# Substitutions in a minibinder against a glyoxalase-family protein

The target is the glyoxalase/bleomycin resistance protein/dioxygenase from *Coraliomargarita akajimensis*.

Target sequence: MVPSRDVAETTAFFTEILKFKVILNSADYCIVGHGEFEIHIQTAEATVGQMSFYMEVDDLDQVWSLIQEVKTDLKLRPPFEQAYGMREIHLQVPATKALLFIGQAC

Starting binder sequence: RIRRLGPLIDEEDVRNVRVDADEYFEIGDRRYRLFAVRFRDRGRNYLLVTLFRVDDNGNERVVNESLFELPQ

This is the structural model for those sequences.
Amino acid sequence: MVPSRDVAETTAFFTEILKFKVILNSADYCIVGHGEFEIHIQTAEATVGQMSFYMEVDDLDQVWSLIQEVKTDLKLRPPFEQAYGMREIHLQVPATKALLFIGQAC
Amino acid sequence: RIRRLGPLIDEEDVRNVRVDADEYFEIGDRRYRLFAVRFRDRGRNYLLVTLFRVDDNGNERVVNESLFELPQ
């Protein structure tokens, strides 16, 4: 569950940048999917706490290329190595306080 | 291709595990289960929310996990 102050903007990030499919699309609740995984996006007036989720991928460089193709003010940290053996991109999901970690074992 | 979708948790310091919610709901002809667990880790309180897709046979498949930091 991802609380969003603009469900349409958050949904567009997943579909347009990360190439997720729309499963359900309404004004206050959207579901996007990639394979067996789903992200549920629901409207929220304010986010009270921070939330995070981790997306492990098989090709982080491909994901990085997708992110670089967009003209946006995306808050992110480019690929870097973590001490626990993962190479990661950290980004803030648009219109949310959600921190998304995208990683690949290195 | 996405291999895993969920939070990063270091289980060594996890304490005070407690189920906060275990609910079934439907959206758009789809059945889901929401399972929320509260726990304490390294002096902070967290809520782990696991979302399952439920098929017509009652089988459950994790589709999402989210980690929320609770106040305090």

All structures here, and every verdict on whether binding rises, falls or holds, come from computation rather than measurement.

## Round 1: P7->Q/E65->L

Binder loop residue P7 has no steady contact, and E65, in strand 5, grazes target F53. Introduced into the binder, P7->Q/E65->L gives a predicted affinity that is roughly conserved. Q7 hydrogen-bonds to target S52, while L65 remains peripheral. An exposed hydrogen bond may gain little over bonding to water. The starting design remains the parent.

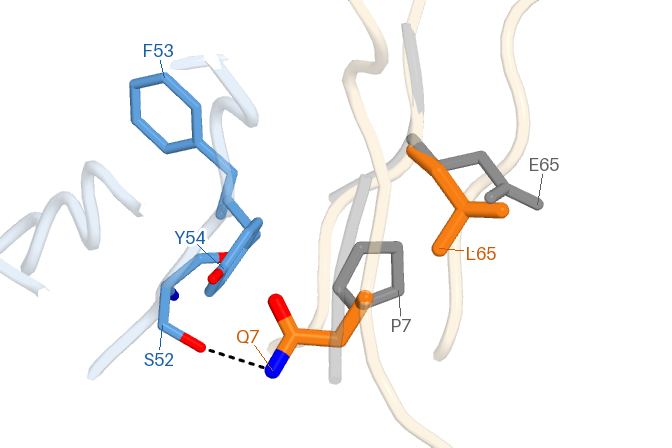
P7->Q/E65->L near target S52, F53 and Y54, with old side chains gray, new ones orange and target residues blue. Each close-up shows one of several predicted models, with close polar atoms joined by dashes; some don't hold up in repeat predictions, and the text doesn't count them.

## Round 2: L8->S/L51->A

The binder's loop residue L8 rests against target Y54, and L51, in strand 4, against target H40. The variant's affinity probably sinks far below the parent's. No reliable pose emerges, perhaps because both substitutions strip away nonpolar surface that covered a target ring.

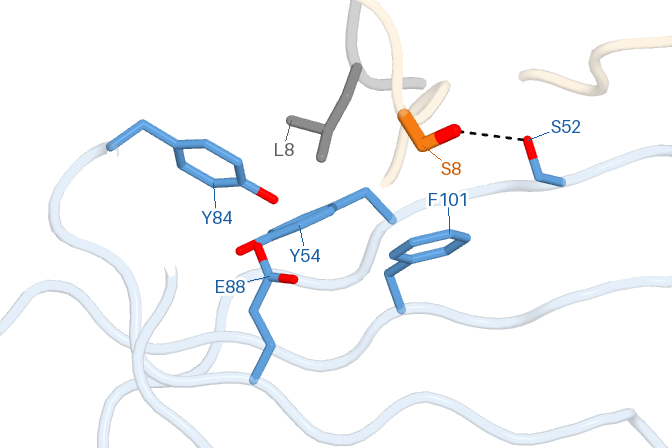
L8->S beside target S52, Y54, Y84, E88 and F101.

## Round 3: I2->L/R30->G

Binder I2, in the opening loop, nestles among target F20, H34, F37 and M55. R30, in strand 3, lies against target I23 and forms a salt bridge with target E38. I2->L/R30->G is a large predicted loss for binding, and the complex cannot be modelled with confidence. Glycine cannot keep the salt bridge, and leucine's different branching may fit the hydrophobic patch poorly.

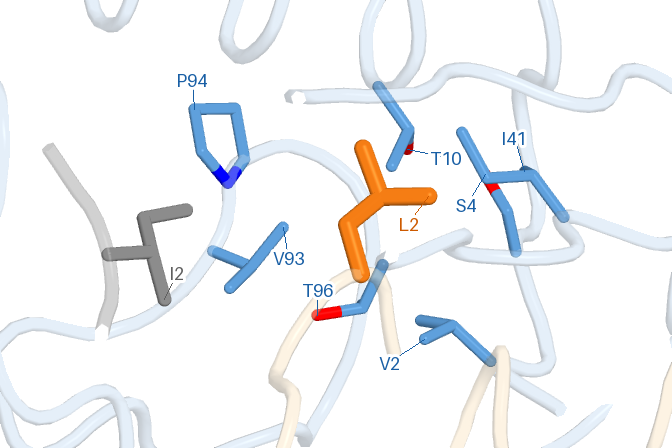
I2->L, overlaid on the parent's pose, with target V2, S4, T10, I41 and V93.

## Round 4: R3->L/L8->P

Binder R3, in strand 1, pairs its backbone with target E56 and lies along target E56, V57 and D58. Binder L8 touches target Y54. If R3->L/L8->P is made, binding is likely to be better.

L3 keeps the arginine's contacts, suggesting that a positive charge is unnecessary here. P8 sits against target S52, binder R4 and I9 now reach target Y54, and binder L5 reaches target I39. Proline may stiffen the loop in a useful shape, though neither substitution is tested alone. This variant becomes the parent.

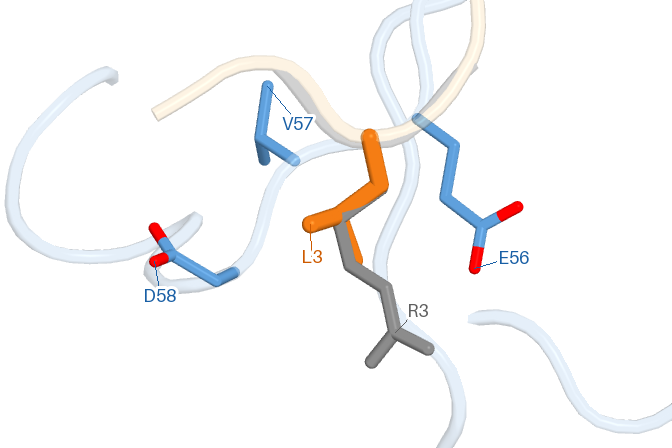
R3->L alongside target E56, V57 and D58.

## Round 5: R1->Y/G6->D/I27->V/L67->A

The binder's R1, G6 and L67 make backbone hydrogen bonds with target D58, Y54 and S52, respectively. Its I27, in strand 2, contacts target L24 and Y29. Incorporating all four substitutions is expected to reduce affinity sharply. With no dependable pose, the cause is unclear, but aspartate may crowd the strand pairing at position 6.

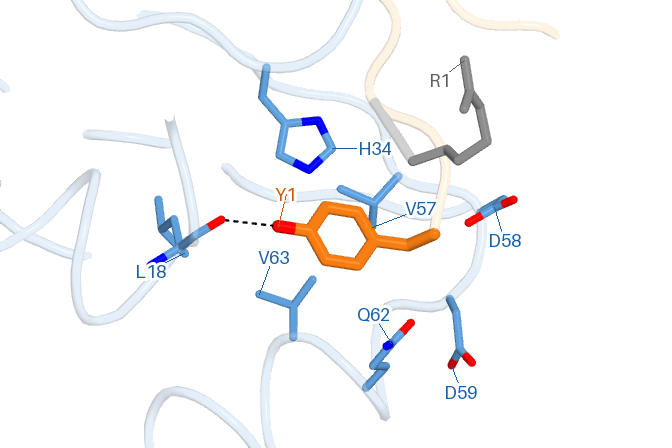
R1->Y near target H34, V57, D58 and D59.

## Round 6: R1->D/I2->V/P7->A/F25->A

Binder R1 bonds to target D58, and I2 fills the patch around target F37. Binder P7 brushes target Y54, while F25, in strand 2, touches target M1. Together, the substitutions give a predicted affinity that is severely compromised, with no trustworthy pose. Aspartate could repel target D58, and the smaller valine and alanine at positions 2 and 25 could leave gaps.

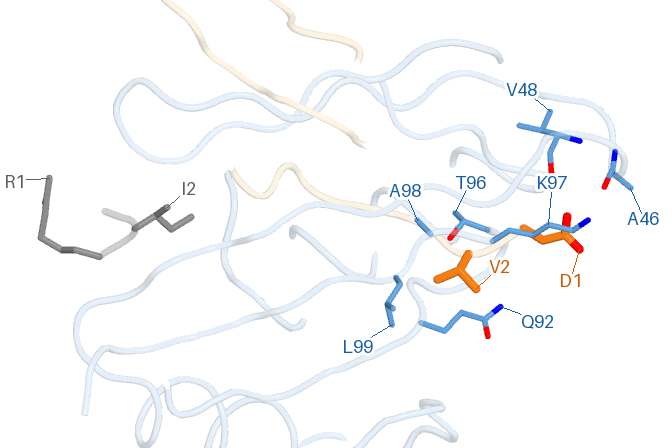
R1->D/I2->V, overlaid on the parent's pose, with target A46, V48, Q92 and T96.

## Round 7: L3->I/P7->V/F25->Y/E69->K

Binder L3 and E69 pair through their backbones with target E56 and Q50. Binder P7 skims target Y54, and F25 meets target M1. This variant's affinity probably falls well below the parent's. No convincing complex is predicted, and the old contacts do not reveal which substitution is responsible.

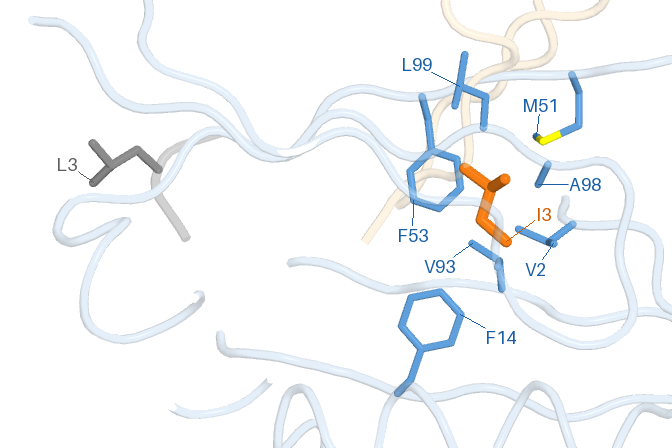
L3->I, overlaid on the parent's pose, with target F14, M51, F53 and V93.

## Round 8: R1->S/N64->E/E65->A/L67->Q

Binder R1 holds target D58 through backbone hydrogen bonds. In binder strand 5, N64 bonds to the backbone of target E38, E65 grazes target F53, and L67 pairs with target S52. The combination is a predicted gain for binding.

S1 keeps the backbone bonds and adds a hydrogen bond to target D58. E64 bonds instead to the backbone of target M1 and H40, and lies against target I39. A65 and Q67 behave like their predecessors. Serine's short hydroxyl and glutamate's longer reach plausibly explain the gain, although their shares cannot be separated. This variant is the new parent.

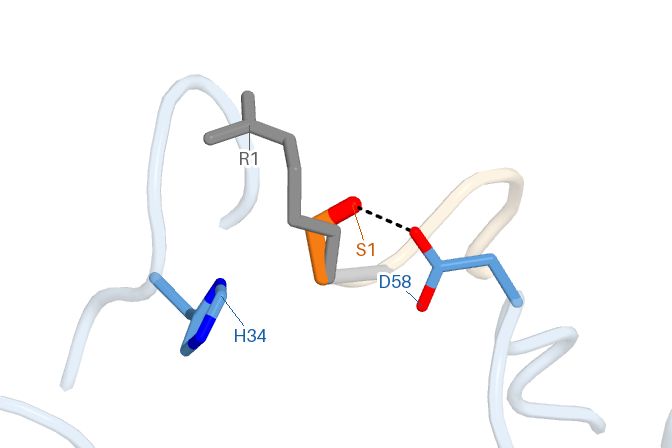
R1->S next to target H34 and D58.

## Round 9: S1->L/P7->S/E64->L/F68->S

Binder S1 and E64 make the hydrogen bonds just described, P7 brushes target Y54, and F68, in strand 5, rests on target P3 and M51. With these substitutions, binding is likely to be much poorer. The model finds no reliable pose. Leucine side chains cannot hydrogen-bond and serine cannot replace an aromatic ring's packing, so several mismatches may add up.

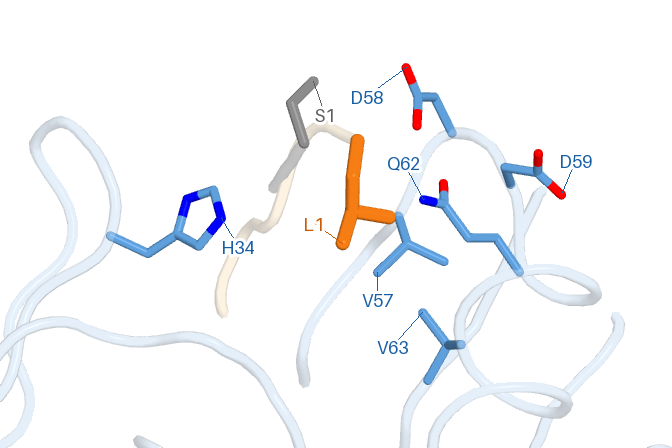
S1->L near target H34, V57, D58 and D59.

## Round 10: I27->L/R30->M

Binder I27 leans on target L24 and Y29, while R30 contacts target I23 and E38. Incorporating I27->L/R30->M is predicted to cut affinity heavily, and the pose becomes uncertain. Methionine resembles arginine's nonpolar stem but lacks its charge, so the missing salt bridge is a suspect, as is the altered branching at position 27.

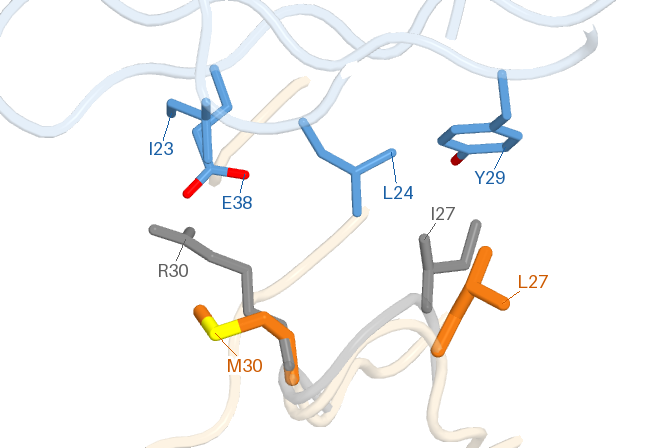
I27->L/R30->M, overlaid on the parent's pose, with target I23, L24, Y29 and E38.

## Round 11: R4->E/E64->R

Binder R4, in strand 1, touches target Y54 and forms both a backbone pairing and a salt bridge with target E56. Binder E64 bonds to the target backbone at M1 and H40. The charge swap gives a computed affinity that is badly compromised, without a credible pose. E4 would face a like charge, and arginine's side chain cannot accept hydrogen bonds as glutamate's does.

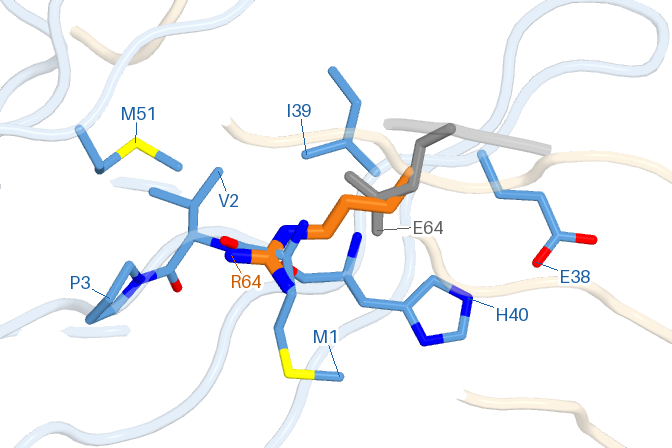
E64->R, overlaid on the parent's pose, with target M1, E38, I39 and H40.

## Round 12: R30->N/F68->I

Binder R30 pairs its charge with target E38, and F68 covers target P3 and M51. The variant's affinity probably drops far beneath the parent's, and its placement is unresolved. Asparagine is short and neutral, while isoleucine lacks a flat ring. Every replacement of R30 or F68 accompanies a large predicted loss, though always alongside other substitutions.

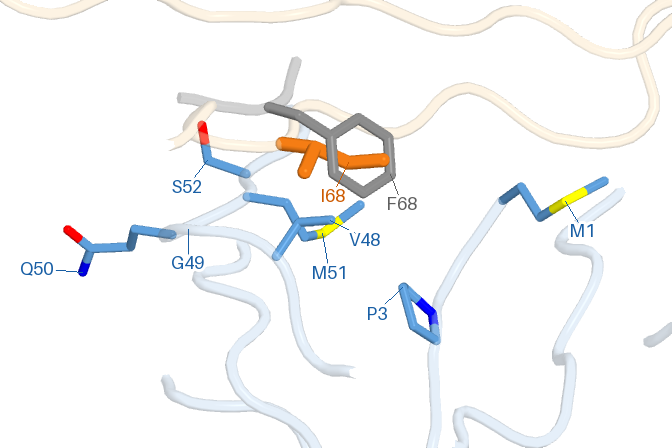
F68->I, overlaid on the parent's pose, with target M1, P3, Q50 and M51.

## Round 13: L5->P/R53->H

Binder L5, in strand 1, sits among target F37, I39, F53 and M55. R53, in binder strand 4, only just reaches target E38. L5->P/R53->H is a major predicted loss for binding. The binder adopts a different pose, with H53 against target Q50 and P5 making no lasting contact. Proline lacks a backbone NH and probably disrupts the strand.

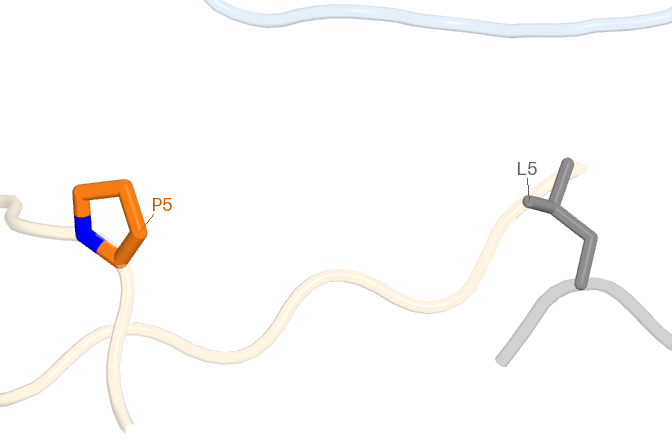
L5->P, with the parent overlaid on the new pose and no target residue near enough to draw.

## Round 14: I2->V/L5->Y/P7->K/R53->K

Binder I2 and L5 share the hydrophobic surface around target F37 and M55. Binder P7 and R53 lightly touch target Y54 and E38, respectively. If these substitutions are made, binding is likely to be far poorer.

V2 and Y5 retain only target F37, while binder P8 loses target S52 and binder I9 loses target Y54 and Y84. K7 reaches target F101, K53 forms a salt bridge with target E38, and binder E64 packs against target M1. These additions apparently cannot offset the lost packing, with valine perhaps too small and tyrosine too bulky.

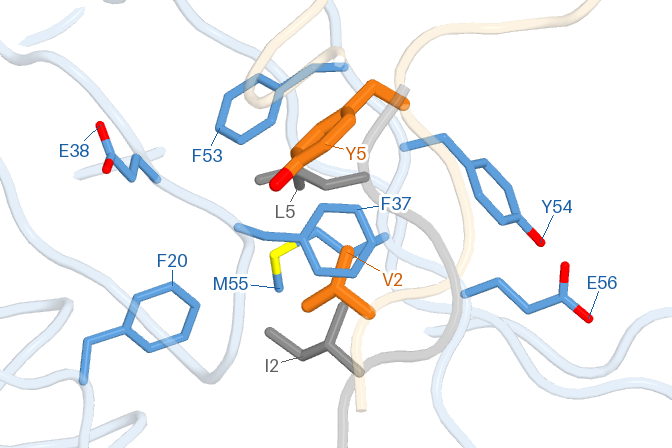
I2->V/L5->Y among target F20, F37, F53 and M55.

## Round 15: I27->T/G28->Q

Binder I27 contacts target L24 and Y29, and the adjacent loop residue G28 skims target L24. Incorporating I27->T/G28->Q is expected to lower affinity greatly. Q28 packs against target L24, but T27 only grazes target L24 and I31, and binder I9 loses target M86. Threonine is probably too small and polar for this patch, and the loop may need glycine's flexibility.

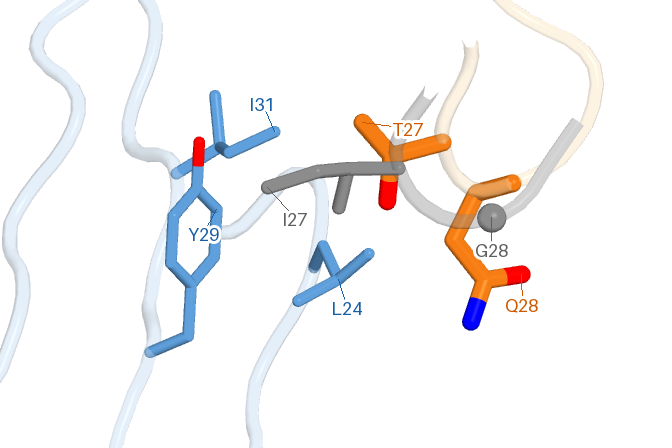
I27->T/G28->Q beside target L24, Y29 and I31.

## Round 16: S1->N/P8->E

Binder S1 hydrogen-bonds to target D58, and P8 rests on target S52. Introduced into the parent, S1->N/P8->E gives a predicted affinity that is greatly weakened. N1 merely brushes target E56, E8 finds no stable partner, and binder I9 leaves target Y54, Y84 and M86. Losing proline may loosen the loop that positions I9, while the grip on target D58 also disappears.

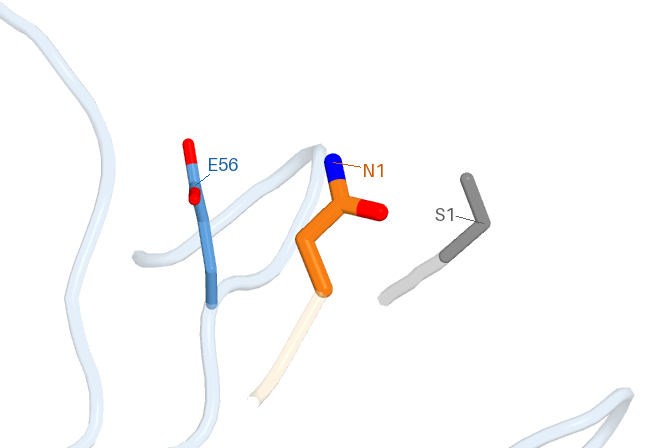
S1->N near target E56, with the parent overlaid on the new pose.

## Round 17: L5->I/L34->K

Binder L5 contacts target F37, I39, F53 and M55, while L34, in strand 3, is at the fringe of target M1. The variant's affinity probably rises above the parent's.

I5 keeps target F37, I39 and M55 but gives up F53. K34 stays peripheral, and binder P8 gains target F101. The contacts do not fully explain the gain. Isoleucine's β-branching favors strands and may steady this one, but K34 could also contribute. Both substitutions carry forward.

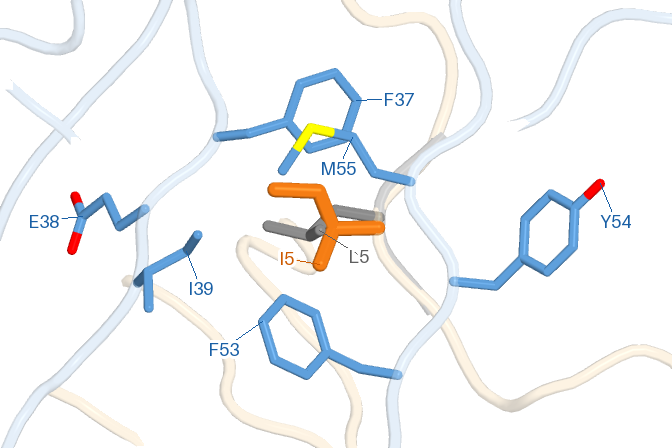
L5->I among target F37, I39, F53 and M55.

## Round 18: D13->E/E69->P

Binder loop residue D13 has no regular target contact, and E69 pairs its backbone with target Q50. D13->E/E69->P is a predicted loss for binding. E13 still has no partner, and P69 touches target Q50 without the hydrogen bond. Binder E64 shifts its packing from target I39 to E38. Proline's missing NH probably frays the strand pairing.

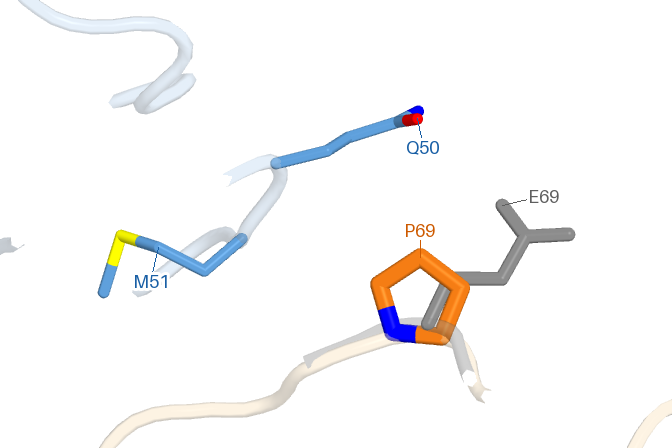
E69->P next to target Q50 and M51.

## What the target wants

The best design is the round 17 variant, predicted to bind far better than the start through a confidently modelled interface. It carries R1->S/R3->L/L5->I/L8->P/L34->K/N64->E/E65->A/L67->Q.

Final binder sequence: SILRIGPPIDEEDVRNVRVDADEYFEIGDRRYRKFAVRFRDRGRNYLLVTLFRVDDNGNERVVEASQFELPQ

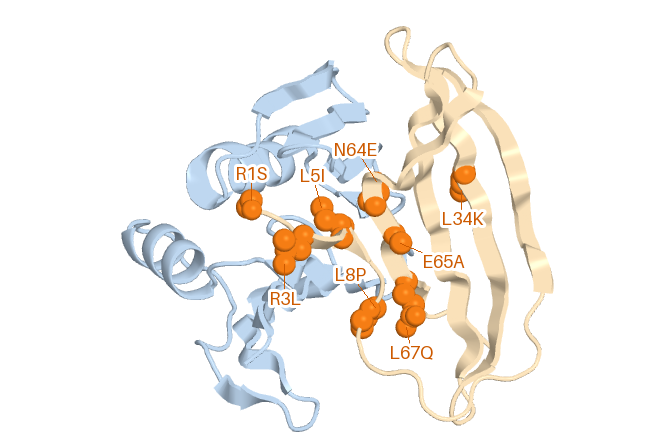
The final complex, with the target pale blue, the binder pale orange and side chains that differ from the start as orange spheres.

The predictions favor a binder that pairs backbone to backbone with the target. Binder positions 1, 3, 4 and 6 follow target D58, E56 and Y54, while positions 63, 67 and 69 meet target E38, S52 and Q50.

They also favor closely fitted nonpolar side chains: binder I2 and I5 around target F37 and M55, I27 on target L24 and Y29, L51 on target M1 and H40, and F68 on target P3 and M51. Proline at binder position 8 appears to set I9 against target Y54, Y84 and M86.

Among polar contacts, the preferred arrangement has binder R4 facing target E56, and binder R30, Y32 and R53 around target E38. A small hydroxyl at binder position 1 suits target D58, and glutamate at position 64 reaches the target backbone.

The predictions argue against proline within the pairing strands, removing or reversing salt-bridge charges, and shrinking or overfilling the hydrophobic contacts. Because every round combines substitutions, these preferences for individual positions remain inferences.